Engineer: A leucine on a target helix sits among several side chains of this 86-residue minibinder. The target is 2-C-methyl-D-erythritol 2,4-cyclodiphosphate synthase from Chloroflexota.

Target sequence: MRVGTGFDVHNLNNNRKLILGGVEIPFGKGLEGHSDGDVVIHAIIDSLLGASGLGDIGQYFPSSDMKYKDINSISLLESTLEIINAAGWSIGNIDVTIIAQEPKLSTFIELIKTSLSTALNIKSNLINIKATTTDGLGFIGQGKGIACQSVALIE

Starting binder: GNSDEENKIRKVGVVRNKDGKWVAAGVRVVTGYPVALELSDEEVEALRKDPEEVKKKFKVENNIELKIFDDEDDFLDMIAELLKNR

Analyst: That is target Leu111, met by binder Ala25, Phe75, Leu76 and Ile79. Nearby, the binder's third strand pairs with the backbone of a target loop at Glu24. Every structure and outcome here is predicted, and none comes from measurement.

Engineer: Does serine in place of Ala36, on that strand, reduce the binder's hold?

Analyst: Yes, the predicted hold is reduced, so alanine stays. Serine still meets target Phe108 but loses the backbone hydrogen bond to target Glu24. A hydroxyl may sit poorly in this greasy spot.

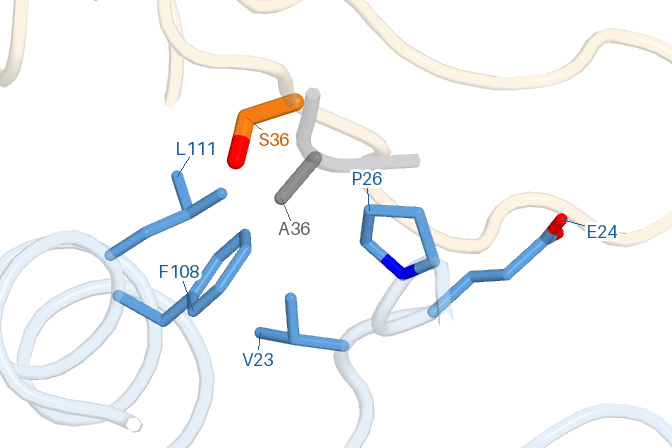
Serine (orange) in place of Ala36 (gray), with target residues including Glu24 and Phe108 in blue. Each close-up shows one of several predicted models, with close polar atoms joined by dashes; the text follows the consensus of the predictions, so the two can differ.

Engineer: Rate leucine in place of Lys21, on the binder's second strand: helps, hurts, or neutral?

Analyst: Neutral, as modelled, and lysine stays. Either side chain rests against target Thr107, so the charge seems unimportant.

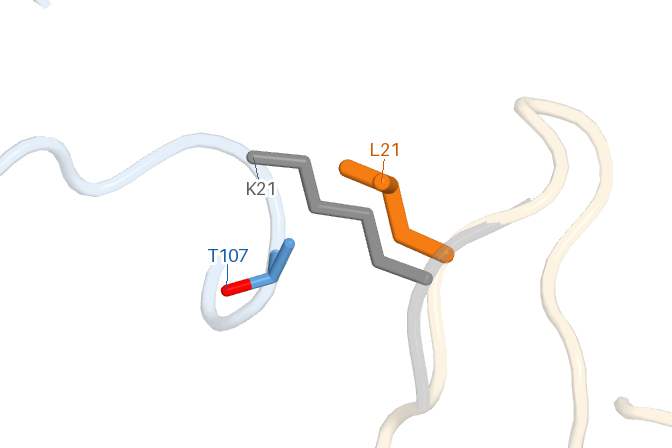
Leucine in place of Lys21, beside target Thr107.

Engineer: Would leucine in place of Tyr33, plus arginine in place of Lys84, make the binder bind any differently?

Analyst: Yes, more strongly by prediction, and both carry forward. On the third strand, leucine keeps tyrosine's contact with target Asn72 and adds hydrophobic Ile19. On the fourth helix, arginine only grazes target Thr118, where lysine rested. This variant cannot separate their effects.

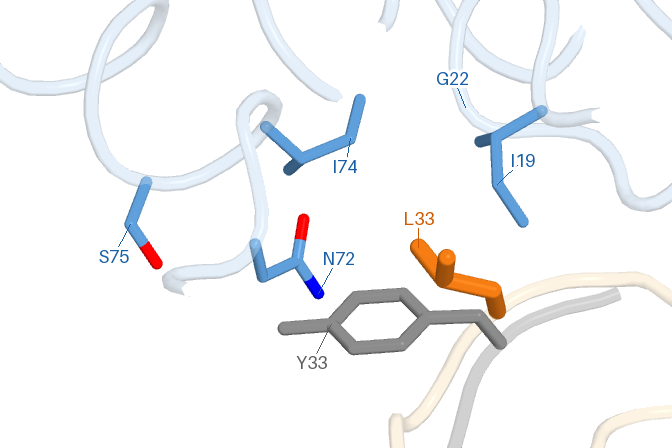
Leucine in place of Tyr33, near target Ile19 and Asn72.

Engineer: Suppose the binder has methionine in place of Arg84. Is that an upgrade?

Analyst: No, the prediction is more of a wash, so arginine stays. Both merely brush target Thr118, which probably leaves little to gain.

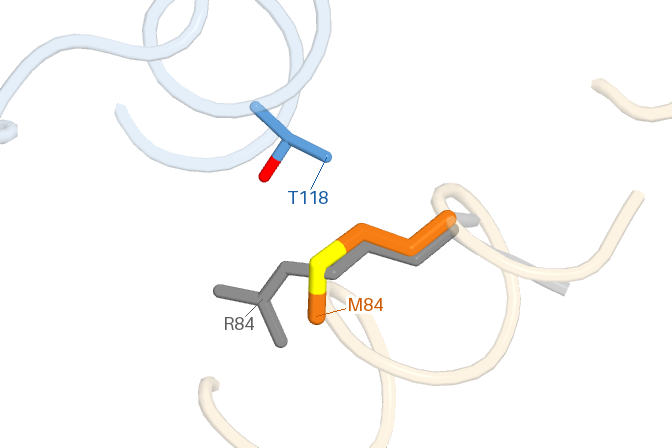
Methionine in place of Arg84, near target Thr118.

Engineer: Does methionine in place of Ile79, on the same binder helix, undermine the best design so far?

Analyst: No, it is predicted to build on it, and it is kept. Both residues lean on target Leu111, while binder Ala25 loses that leucine and binder Leu33 loses target Ile19. Flexible methionine may fit better, but the contacts don't explain the gain.

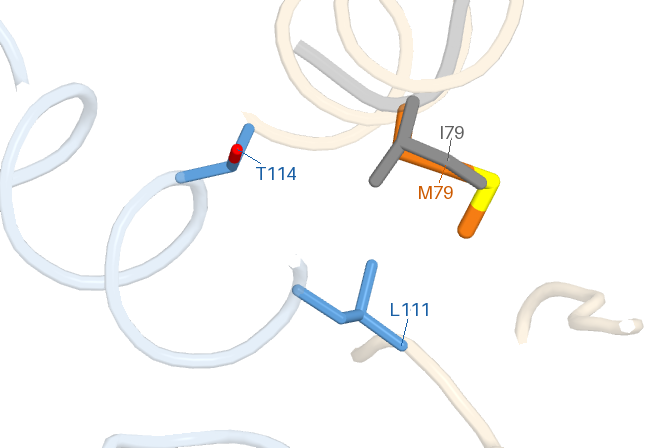
Methionine in place of Ile79, with target Leu111 and Thr114.

Engineer: Do tyrosine in place of Arg28 and lysine in place of Arg84 loosen the binder's hold?

Analyst: Yes, the computed hold weakens, so both arginines stay. On the second strand, tyrosine trades a salt bridge with target Glu24 for a hydrogen bond, though it also removes a positive charge near target Lys17. Position 84 still only skims target Thr118. The lost bridge is a plausible cause, but it isn't isolated.

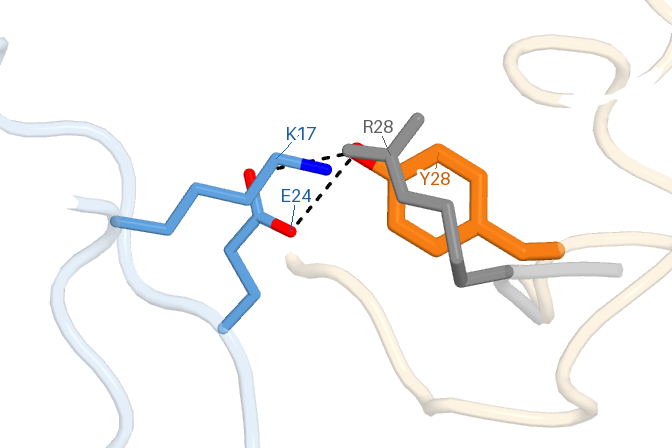
Tyrosine in place of Arg28, with target Lys17 and Glu24.

Engineer: How does tyrosine in place of binder Leu33 rate by itself?

Analyst: It hurts predicted binding, so leucine stays. Leucine reaches target Asn72 and Ile74, whereas tyrosine meets only Asn72. It seems to give up a hydrophobic contact without compensation.

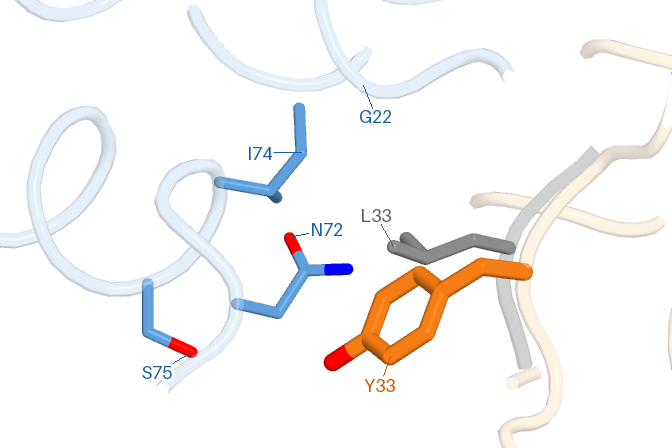
Tyrosine in place of Leu33, near target Asn72 and Ile74.

Engineer: Would leucine in place of binder Pro34 bind any differently from the best design so far?

Analyst: No, essentially no differently in the model, and proline stays. Leucine keeps the contact with target Val23 and the backbone bond to Glu24, but loses Leu111. Gains elsewhere, including a backbone hydrogen bond from binder Thr31 to target Asn72, may offset that.

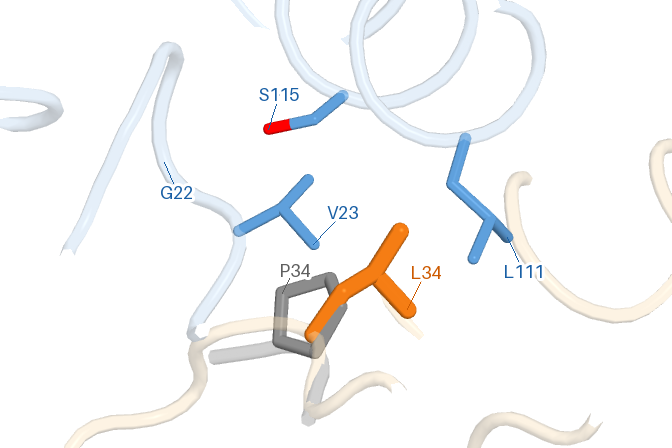
Leucine in place of Pro34, near target Val23 and Leu111.

Engineer: Suppose it is isoleucine in place of Pro34. An upgrade?

Analyst: Yes, a predicted upgrade, and it carries forward. Isoleucine retains target Val23, Leu111 and the Glu24 bond, and adds a backbone bond to target Gly22. Unlike proline, it has a backbone NH to donate. So does leucine, so isoleucine's strand-favoring branched shape probably matters too.

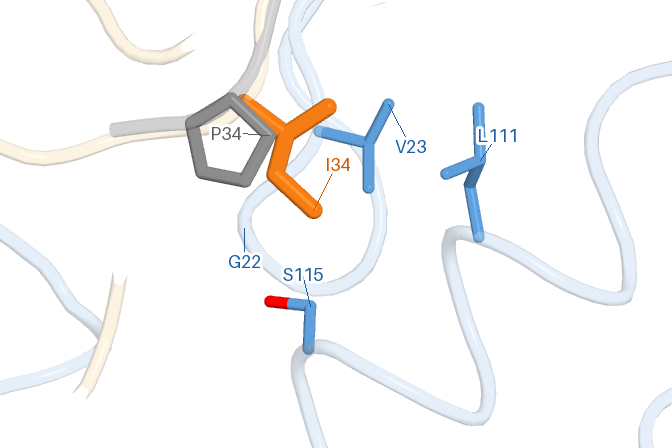
Isoleucine in place of Pro34, with target Gly22, Val23 and Leu111.

Engineer: Does leucine in place of binder Ala36 undermine that design?

Analyst: Yes, by prediction it does, and alanine stays. Leucine keeps the bond to target Glu24 and the contact with Phe108, and also reaches Pro26 and Leu111, while binder Glu38 loses its hydrogen bond to target Thr107. With serine also faring worse, the site seems to prefer something small and nonpolar.

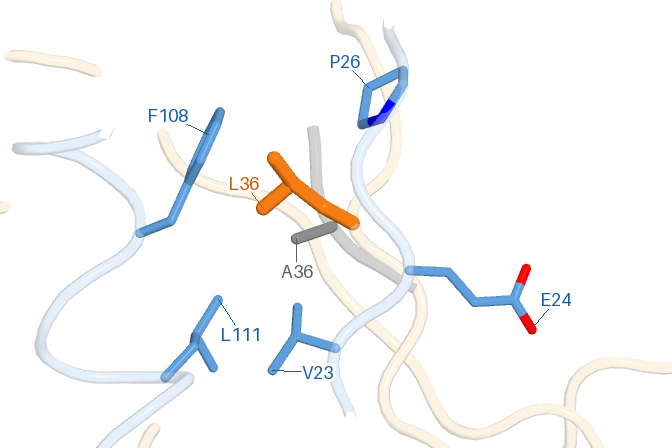
Leucine in place of Ala36, among target Pro26, Phe108 and Leu111.

Engineer: Does serine in place of Glu38, farther along the binder strand, reduce the hold?

Analyst: No, the expected hold is about the same, and glutamate stays. Serine gives up the hydrogen bond to target Thr107 and hardly reaches target Pro26. Binder Lys21 now meets Thr107, and the bond appears dispensable.

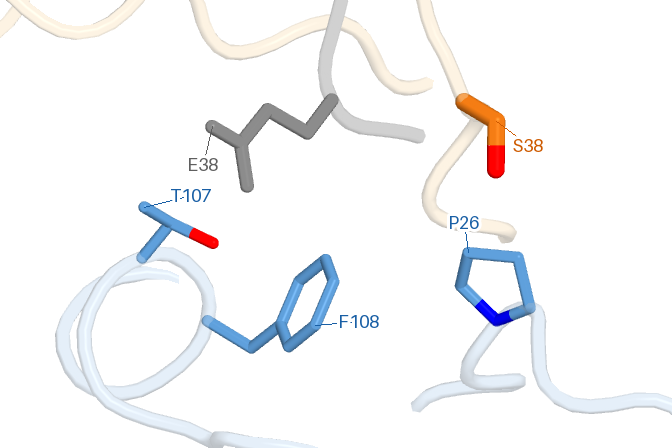
Serine in place of Glu38, near target Pro26 and Thr107.

Engineer: Rate tryptophan in place of Glu38 together with glutamate in place of Phe75 on the binder.

Analyst: They hurt badly in the prediction, and neither is kept. Tryptophan lies against target Phe108 instead of bonding to Thr107. On the fourth helix, position 75 leaves target Leu111 for Glu110, a like charge. Lost hydrophobic cover and repulsion could explain it, though tryptophan may share the blame.

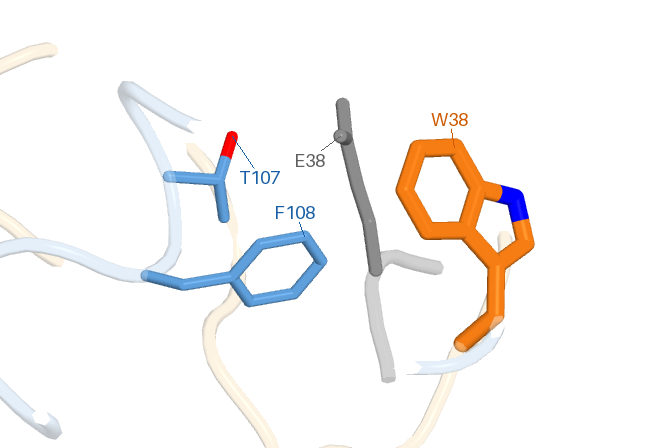
Tryptophan in place of Glu38, with target Thr107 and Phe108.

Engineer: Would glycine in place of binder Leu37 alter binding?

Analyst: Yes, modelled binding is far weaker, so leucine stays. Leucine sits against target Pro26, while glycine makes no lasting contact. Binder Leu33 also switches from target Ile19, Gly22 and Ile74 to Val23, Glu24 and Leu111, suggesting that the more flexible strand slips out of register.

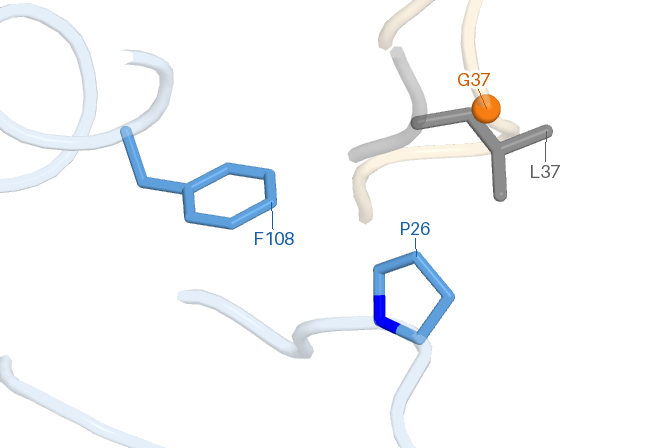
Glycine in place of Leu37, near target Pro26 and Phe108.

Engineer: Suppose the binder takes leucine in place of Asn17 and histidine in place of Val23. Is that an upgrade?

Analyst: No, a predicted downgrade, and both are dropped. On the first strand, leucine loses asparagine's faint touch on target Thr107. On the second, histidine meets that threonine as valine did. Binder Glu38 loses its bond there, and binder Met79 leaves target Leu111. Either change could be responsible.

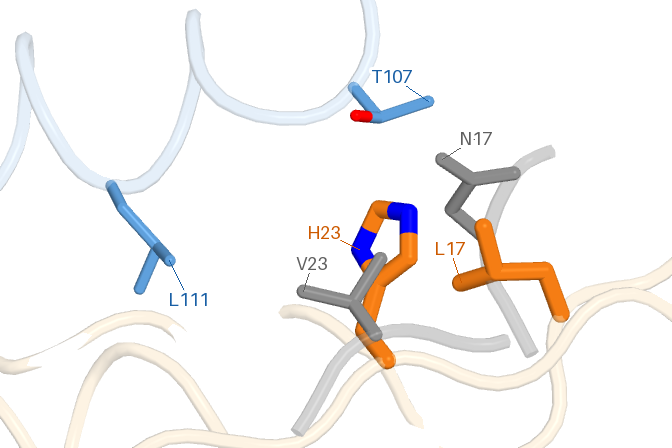
Histidine in place of Val23 and leucine in place of Asn17, with target Thr107 and Leu111.

Engineer: Does tyrosine in place of binder Leu33 undermine the best design so far?

Analyst: No, it builds on it in the prediction, and it is kept. Tyrosine gives up target Ile74 but retains Ile19 and Gly22, adds Asn72, and hydrogen-bonds to Asp36. The same change hurt beside binder Pro34, so Ile34 probably positions the strand to let the ring and its hydroxyl find partners.

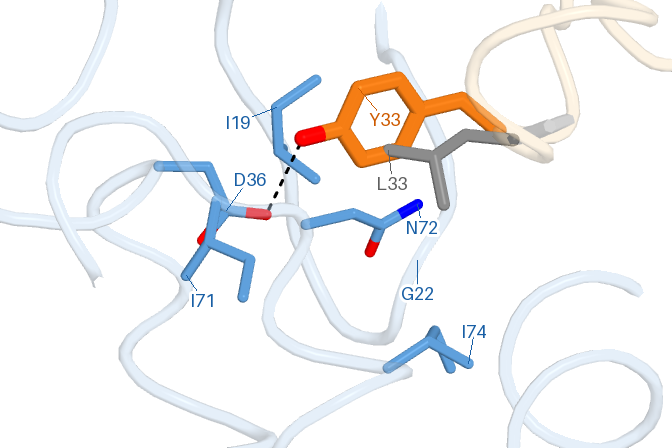
Tyrosine in place of Leu33, among target Ile19, Gly22, Asp36 and Asn72.

Engineer: Do leucine in place of Ile34 and aspartate in place of Leu83 reduce the binder's hold?

Analyst: Yes, the computed hold falls sharply, and neither is kept. Position 34 loses its bond to target Gly22 and its contacts with Val23, Leu111 and Ser115. On the fourth helix, short, charged aspartate scarcely reaches target Ser115 and Thr118, where leucine nestled. Both losses may contribute.

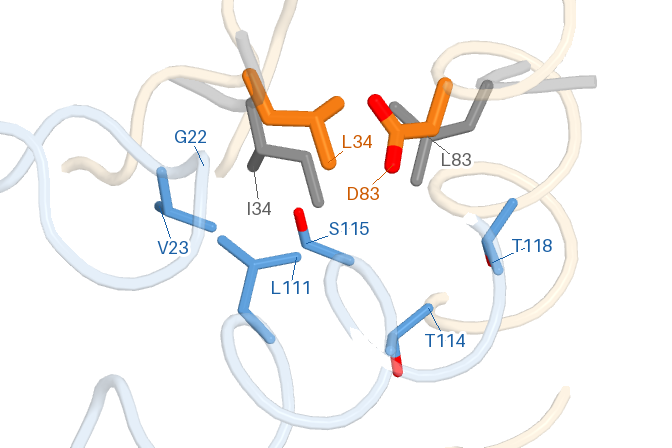
Leucine in place of Ile34 and aspartate in place of Leu83, with target Val23, Leu111, Ser115 and Thr118.

Engineer: Which design is best overall?

Analyst: The one with isoleucine in place of Pro34, methionine in place of Ile79 and arginine in place of Lys84, with Tyr33 restored. It is predicted to bind far better than the start, with a confidently modelled interface.

Its sequence: GNSDEENKIRKVGVVRNKDGKWVAAGVRVVTGYIVALELSDEEVEALRKDPEEVKKKFKVENNIELKIFDDEDDFLDMMAELLRNR

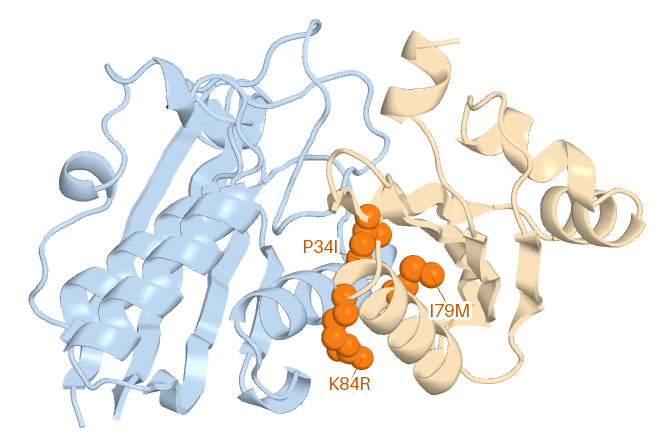
The final complex, with the target pale blue, the binder pale orange and side chains that differ from the start as orange spheres.

Engineer: What does this target want from a binder?

Analyst: The predictions favor a strand that pairs with the backbone of target Gly22 and Glu24. It carries branched Ile34 with aromatic, hydrogen-bonding Tyr33 beside it, small Ala36 facing target Phe108, and hydrophobic Leu37 against target Pro26. They also favor a nonpolar helix face, with binder Phe75, Leu76 and Met79 around target Leu111 and binder Leu83 at target Ser115 and Thr118. Binder positions 21, 38 and 84 tolerate some variation.

They disfavor glycine at binder position 37 and serine or leucine at 36. Acids at 75 or 83, and losing binder Arg28's salt bridge to target Glu24, also look costly, though that evidence comes only from paired changes.